Researcher: What are the starting sequences, and how does the binder sit?

The target, a bacterial peptide-methionine (S)-S-oxide reductase: MLRTRVGYAGGRKQNPTYHDLGDHTEAFQVDFDPSRTSYEDLLKVFWADHDPCGGAWSRQYRSAIFHHDAQQRRVAERTRDGLGQTRSITTAIEPLDRFWLAEDYHQKHRLRSTPLFDEYATVYPTLDALLASVAVTRVNGYVGGYGTRASLDAEIDKLGLSDQSRTWLLKHAR

The starting 64-residue minibinder: MRTLTFSYESREQRAAMSRRRDGDDDDERAALEEEAARFGMRVEDVAFLQAQLRFEQKVLELLQ

Co-folded model of the target and the binder:
């Protein structure tokens, strides 16, 4: 199970928005099943997919881990140290104070630009319901150009889509 | 259920964002710019959202 959302973290401003985020960083949250993967394995993906020594363009777009507890902090520091880098690592490791959910149009951005979105919005009439849907997360990835044909074929009937929408997705996904 | 909270710009997104030269293959950059204009967003924000999708894909591959 994989659920994701976009928001703001790492700053002190209350009720930040996209146009008034103060000292926050734009951040992701990923909910995962610890019986299927681990925080450490997810952090290995995180460290492998960016340059930890590349610095920050701005506080809004910096690379950071926002840990939820002391165990997460220890794993974050251990995975950083395990990189074996000789250059200064600039990726921040900070405690999470609060995660502020971003505006609707940031959430599931690629899905929102397709005709599938209206169908899901009918079934999931609130943002919270939409973000809790594993099917919405899977389809957002497919319309974003990710996933494989094999995985789509295997789950196409499990995505809660009408016949017309399934046909559309099979035609337009990679 | 556990939660990971983080931010980064992927190497792929960073490469796309640094291509500002005429004559480069800029299909990725142009797609980001078109999407940014459509939603009234900065290109950097669209690139950030694309990094989320990339991370999701890599996690899905991990779960295979």
């Amino acid at each position: 199970m994989l659920r994701t959302r976009v928001g703001y973290a790492g700053g002190r401003k209350q009720n930040p928005t996209y146009h008034d985020l103060g000292d926050h960083t734009e951040a992701f949250q990923v909910d995962f099943d610890p019986s299927r993967t681990s925080y450490e394995d997810l952090l290995k993906v995180f460290w492998a997919d960016h340059d930890p020594c590349g610095g920050a363009w701005s506080r809004q777009y910096r690379s950071a881990i926002f840990h939820h507890d002391a165990q997460q902090r220890r794993v974050a520091e251990r995975t950083r140290d395990g990189l074996g880098q000789t250059r200064s690592i600039t990726t921040a490791i900070e405690p999470l104070d609060r995660f502020w959910l971003a505006e609707d149009y940031h959430q599931k951005h690629r899905l929102r630009s397709t005709p599938l979105f209206d169908e899901y919005a009918t079934v999931y009439p609130t943002l919270d319901a939409l973000l809790a849907s594993v099917a919405v997360t899977r389809v957002n990835g497919y319309v974003g150009g990710y996933g494989t044909r094999a995985s789509l074929d295997a789950e196409i009937d499990k995505l809660g889509l009408s016949d017309q929408s399934r046909t559309w997705l099979l035609k337009h996904a990679r | 259920m556990r939660t990971l909270t983080f931010s980064y710009e992927s190497r792929e997104q960073r490469a796309a964002m640094s291509r500002r030269r005429d004559g480069d293959d800029d299909d990725e950059r142009a797609a980001l710019e078109e999407e940014a204009a459509r939603f009234g967003m900065r290109v950097e924000d669209v690139a950030f959202l694309q990094a989320q999708l990339r991370f999701e894909q890599k996690v899905l591959e991990l779960l295979q």

Modeller: The binder's strand pairs with target strands, around Phe28 to Phe32 and Ala64 to Phe66. Its third helix lies across a largely hydrophobic target surface, while its first two helices make sparser contacts. All structures and binding effects here are computed from modelled interfaces, not measured.

Researcher: What comes of changing tyrosine 8 to phenylalanine and glutamate 35 to histidine?

Modeller: The design ranks level with the start, which remains the current lead. Just past the strand, Phe8 keeps its ring contacts but cannot hydrogen-bond to target Asp49. In the second helix, His35 gives up a salt bridge to target Arg110. Neither link appears essential.

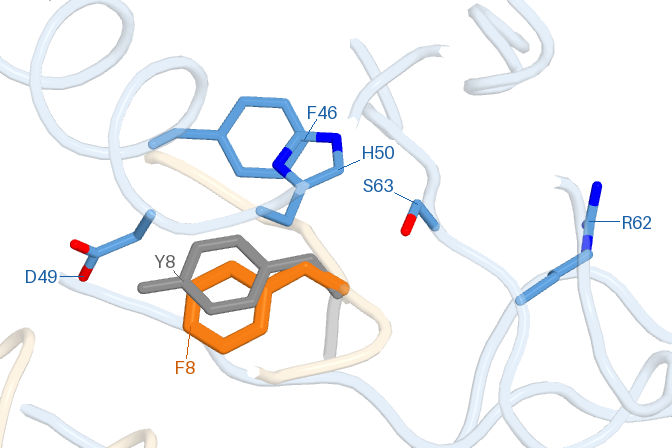
Tyrosine 8 to phenylalanine near target Phe46, Asp49 and His50, with the old side chain gray, the new orange and target residues blue. These views use one predicted model apiece and draw its polar contacts as dashes; a bond that most other predictions lack is treated as absent in the text.

Researcher: And arginine 2 to methionine, in the strand?

Modeller: Predicted binding is essentially unchanged, so the lead stays. The salt bridge to target Asp69 goes, but backbone pairing with Phe32 and contact with Pro34 survive, and these probably matter more than the charge.

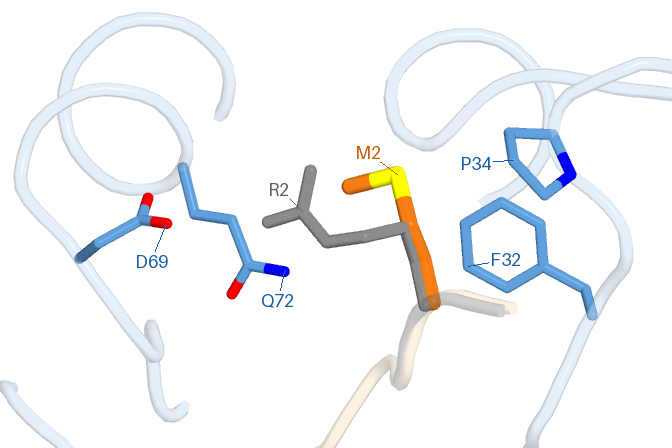
Arginine 2 to methionine beside target Phe32, Pro34 and Asp69.

Researcher: How about arginine 38 to tyrosine with leucine 62 to valine?

Modeller: That design scores below the lead and is dropped. Either residue at 38, in the second helix, only grazes target Ser113. In the third helix, the shorter Val62 loses leucine's faint touch on target Leu42 and Val45. Such marginal contacts don't explain the decline.

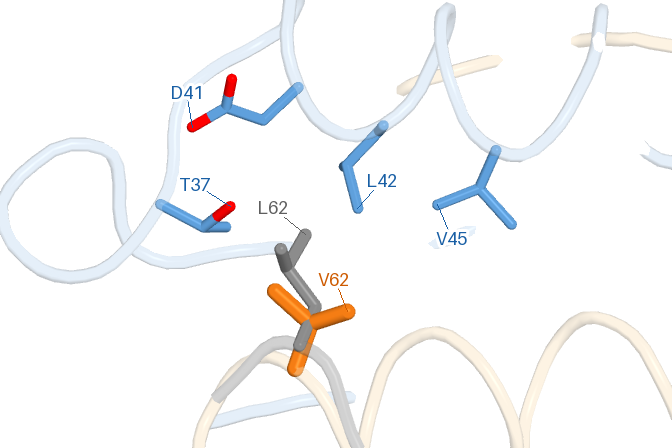
Leucine 62 to valine near target Thr37, Asp41, Leu42 and Val45.

Researcher: What about arginine 38 to glutamate?

Modeller: It ranks about the same and is not kept. Glu38 has no lasting target contact, which fits a peripheral position that tolerates charge reversal.

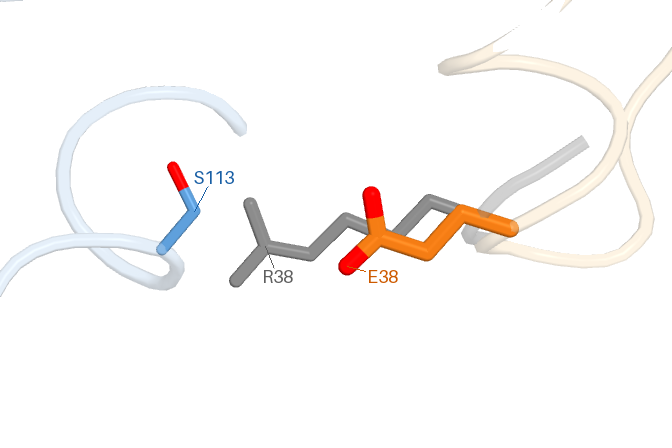
Arginine 38 to glutamate near target Ser113.

Researcher: And leucine 49 to histidine, in the third helix?

Modeller: The design scores alongside the lead, which stands. Leucine meets target Val6 and His109, whereas histidine rests against His106. The new contact may offset those lost.

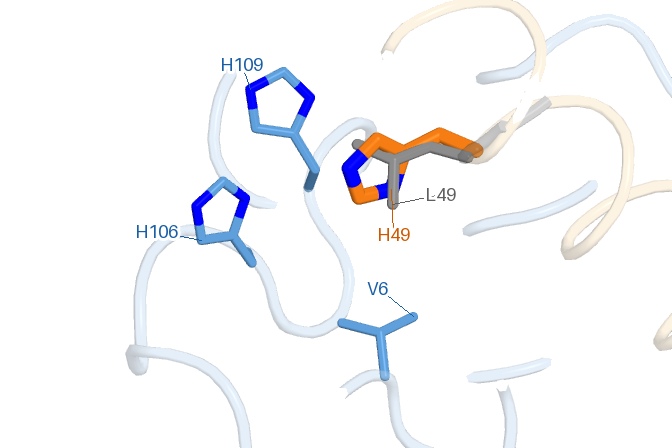
Leucine 49 to histidine among target Val6, His106 and His109.

Researcher: What happens with serine 7 to asparagine and valine 59 to asparagine?

Modeller: Together they are predicted to destabilize the complex severely, and both are discarded. In the strand, Asn7 keeps serine's hydrogen bonds and adds one to target Tyr61's backbone. In the third helix, Asn59 loses valine's contacts with target Leu2 and Leu42, and the whole binder shifts. A polar amide plausibly suits those leucines poorly, though either substitution could contribute.

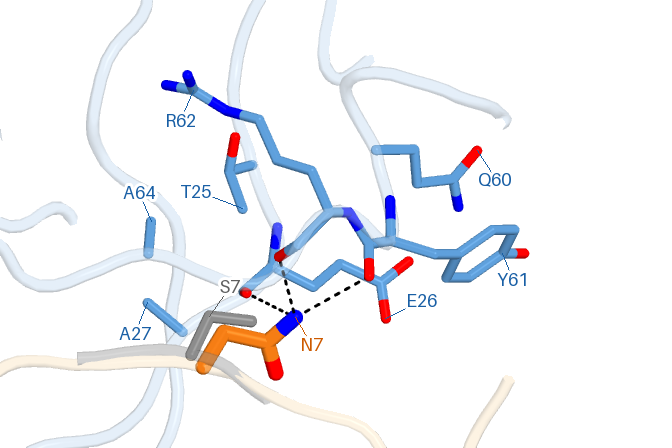
Serine 7 to asparagine near target Glu26, Tyr61, Arg62 and Ala64.

Researcher: What about phenylalanine 6 to isoleucine with methionine 17 to leucine?

Modeller: This design is predicted to improve binding and becomes the current lead, carrying both forward. Ile6 preserves strand pairing and contact with target Phe28 and Phe46, while trading Val30 for Ile65. In the first helix, Leu17 brushes target Trp57, where methionine had no stable partner. Branched isoleucine favors strands and may fit more snugly, but the credit belongs to the pair.

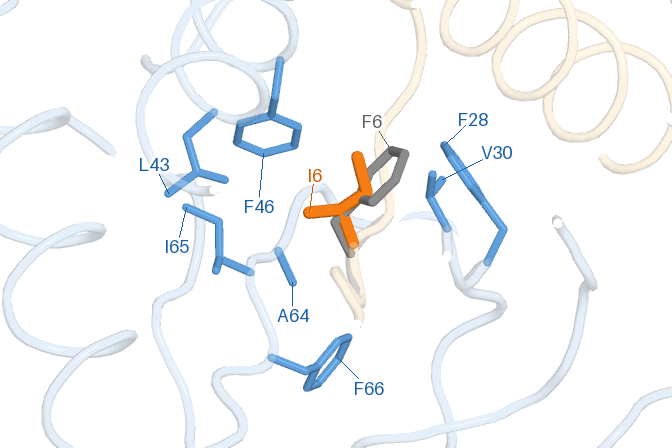
Phenylalanine 6 to isoleucine among target Phe28, Val30, Phe46 and Ile65.

Researcher: How do leucine 4 to lysine and aspartate 45 to glutamate fare?

Modeller: They rank lower than the new lead and are set aside. In the strand, Lys4 loses backbone pairing with target Val30 and contact with Tyr39, Leu42 and Leu43. In the third helix, Glu45 adds a hydrogen bond to target Tyr105. The lost hydrophobic anchor seems the likelier cause.

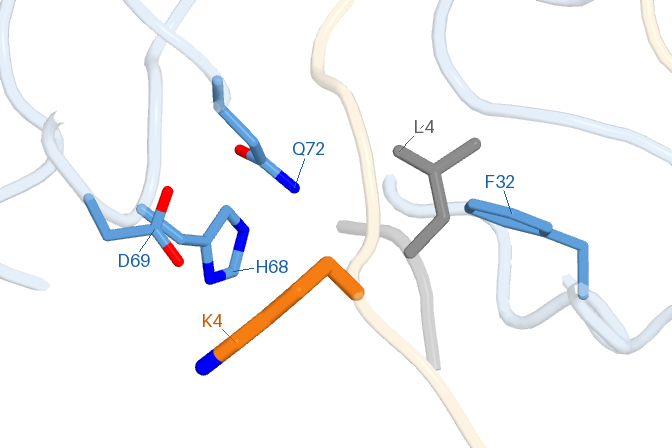
Leucine 4 to lysine near target Phe32, His68 and Gln72, with the old binder overlaid on the new pose.

Researcher: And leucine 4 to lysine alone?

Modeller: It is predicted to impair binding, so leucine stays. This time the pairing survives and lysine reaches target Tyr39 and Leu42, but side-chain contact with Val30 and Leu43 disappears. Putting a charge among these nonpolar groups is probably costly in itself.

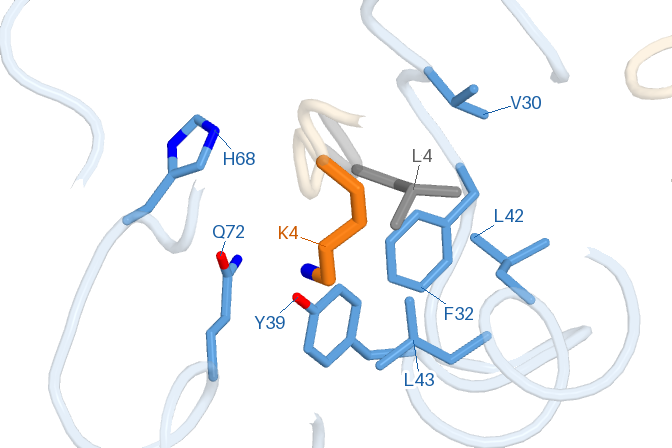
Leucine 4 to lysine among target Val30, Tyr39, Leu42 and Leu43.

Researcher: What of phenylalanine 48 to isoleucine with leucine 53 to lysine, both in the third helix?

Modeller: The pair scores below the lead and is not retained. Phe48 covers target Val6, Glu26, Ala27 and Phe28, while the smaller isoleucine only skims Glu26 and Tyr61. Lys53 keeps leucine's partners, target Asn140 and Tyr146, and adds others, including the positively charged Arg110. Lost ring contact or repulsion could be responsible.

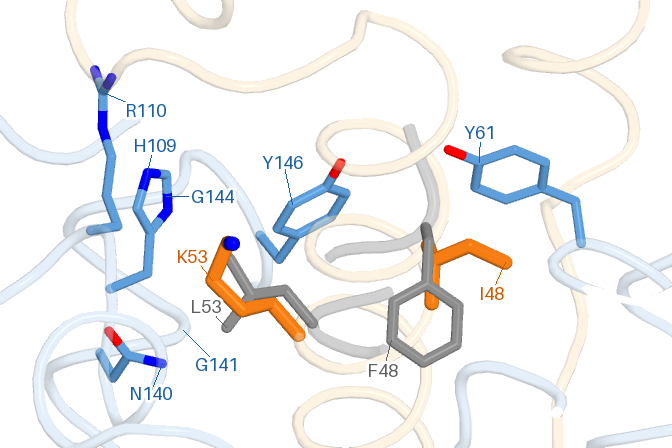
Leucine 53 to lysine and phenylalanine 48 to isoleucine, with target Tyr61, Arg110, Asn140 and Tyr146.

Researcher: And methionine 1 to phenylalanine with leucine 62 to methionine?

Modeller: The ranking hardly moves, and the lead holds. At the binder's tip, Phe1 keeps target Asp31 and Phe32 and exchanges target Met1 for Arg3. Binder Met62 settles against target Asp41, which leucine only brushes. Both ends seem to accommodate these nonpolar alternatives.

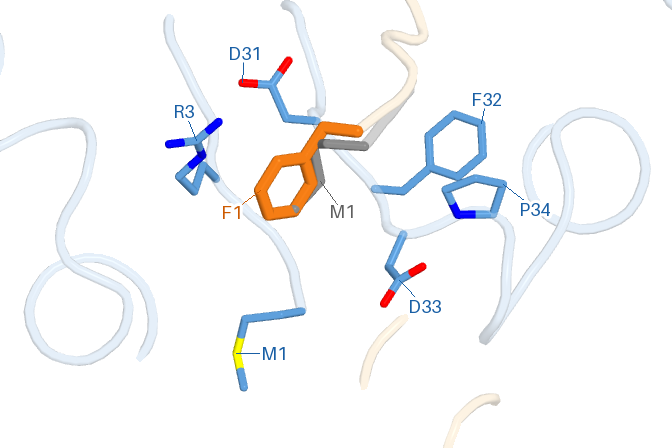
Methionine 1 to phenylalanine near target Arg3, Asp31 and Phe32.

Researcher: What follows from isoleucine 6 to serine and lysine 58 to tyrosine?

Modeller: The design ranks far lower and is dropped. Ser6 keeps the strand pairing but no longer reaches target Ile65. In the third helix, Tyr58 retains target Val45 but loses Asp49, a natural partner for lysine's charge. Small, polar serine probably underfills a hydrophobic pocket, although the two effects cannot be separated.

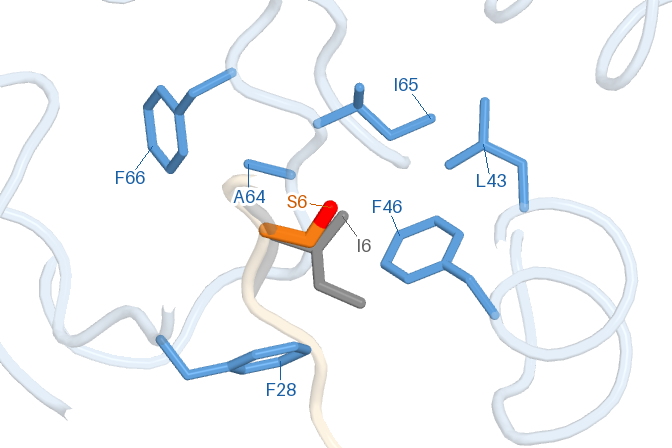
Isoleucine 6 to serine among target Phe28, Phe46 and Ile65.

Researcher: How about arginine 54 to lysine, in the third helix?

Modeller: It is predicted to leave binding much as it is, and arginine stays. Lysine preserves both the salt bridge to target Asp49 and the contact with Tyr146, so either long, positive side chain seems to serve.

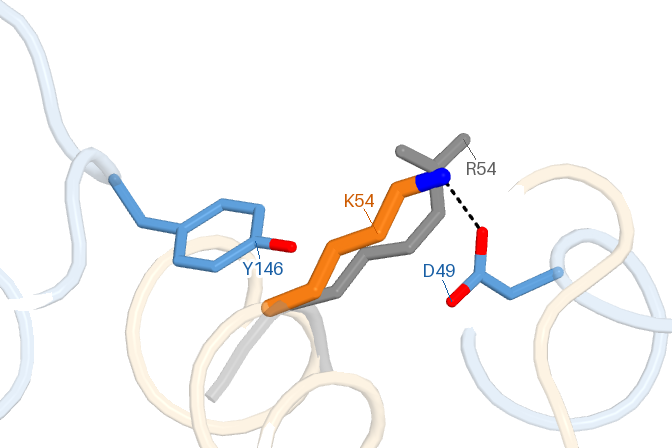
Arginine 54 to lysine beside target Asp49 and Tyr146.

Researcher: And serine 7 to asparagine with leucine 53 to phenylalanine?

Modeller: These are predicted to destabilize the complex, so neither is adopted. Asn7 again adds a hydrogen bond to target Tyr61's backbone, while Phe53 keeps target Tyr146 but swaps Asn140 for Arg110. The contacts offer no clear explanation. Asparagine may crowd a site suited to serine, but it never appears as a lone substitution.

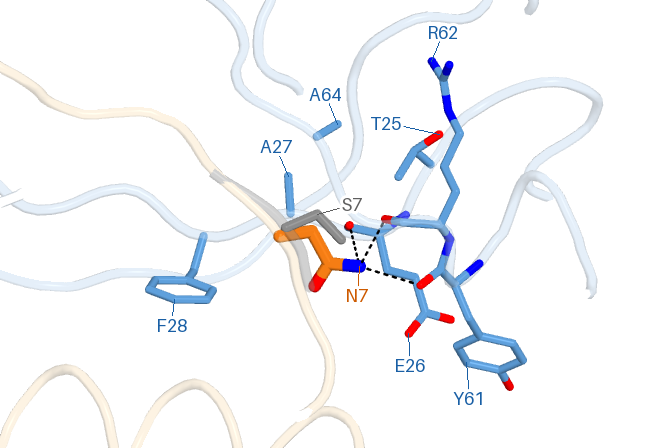
Serine 7 to asparagine beside target Glu26, Ala27, Tyr61 and Arg62.

Researcher: What does aspartate 45 to histidine do?

Modeller: It scores above the lead and takes its place. Aspartate puts a negative charge close to target Glu26. Histidine hydrogen-bonds to that glutamate, keeps the bond to His106, and nestles against Tyr18 and Tyr61. Binder Arg42 also gains a salt bridge to target Glu26. Replacing repulsion with a hydrogen-bonding ring probably explains the gain.

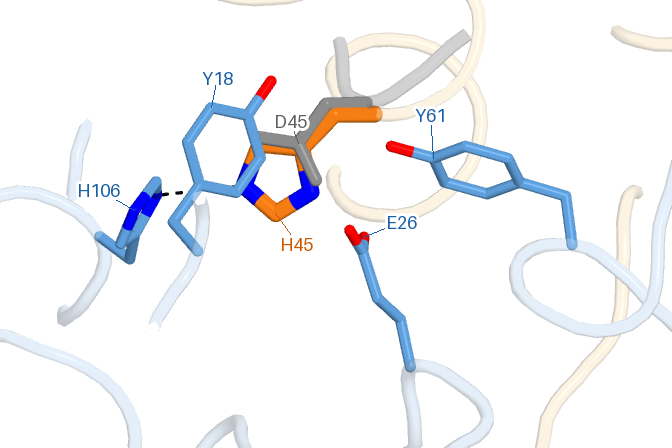
Aspartate 45 to histidine among target Tyr18, Glu26, Tyr61 and His106.

Researcher: And glutamine 57 to tryptophan with leucine 63 to isoleucine, late in the third helix?

Modeller: The design ranks about even, leaving the lead in place. Trp57 spreads onto target Arg138, Gly141 and Tyr142 but loses glutamine's hydrogen bond to Gly147's backbone. Ile63 stays by target Arg36 and Thr37 but loses Leu2. The gains and losses may cancel.

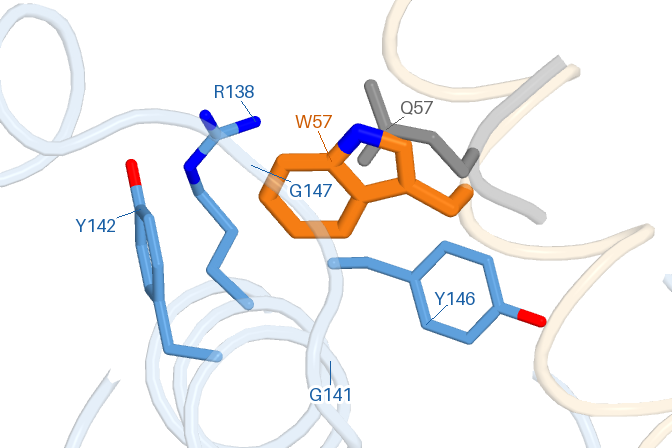
Glutamine 57 to tryptophan near target Arg138, Tyr142, Tyr146 and Gly147.

Researcher: Which design is best overall?

Modeller: The one combining phenylalanine 6 to isoleucine, methionine 17 to leucine and aspartate 45 to histidine. It ranks higher than the start, with a confidently predicted interface.

Its sequence: MRTLTISYESREQRAALSRRRDGDDDDERAALEEEAARFGMRVEHVAFLQAQLRFEQKVLELLQ

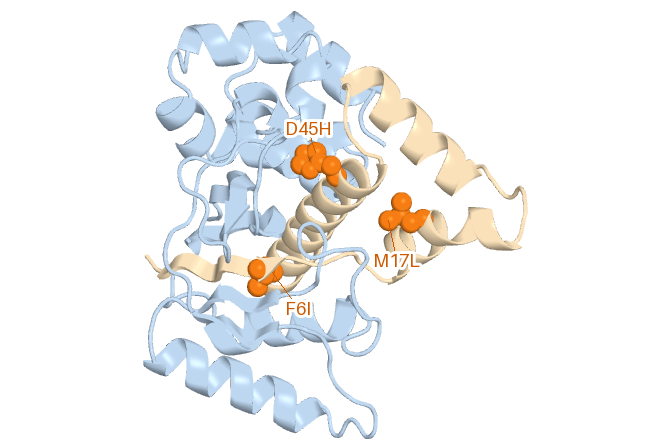
The final complex, with the target pale blue, the binder pale orange and side chains differing from the start as orange spheres.

Researcher: What does this target want from a binder?

Modeller: The predictions favor a paired strand with nonpolar anchors: binder Leu4 against target Leu42 and Leu43, and Ile6 against target Phe28, Phe46 and Ile65. In the third helix they favor histidine at 45, facing target Glu26, and accept either arginine or lysine at 54, facing target Asp49. Binder Phe48, Leu53, Phe55 and Val59 supply hydrophobic contact, with Ser7 and Lys58 as polar partners, though none is varied alone. Binder positions 2, 38 and 49 show some freedom.

The clearest things to avoid are lysine at 4 and aspartate at 45. Paired substitutions also caution against small polar residues at 6 or 59, asparagine at 7 and a smaller side chain at 48. Extra contacts alone do not ensure better predicted binding, which appears to depend on each side chain matching the charge and polarity of its surroundings.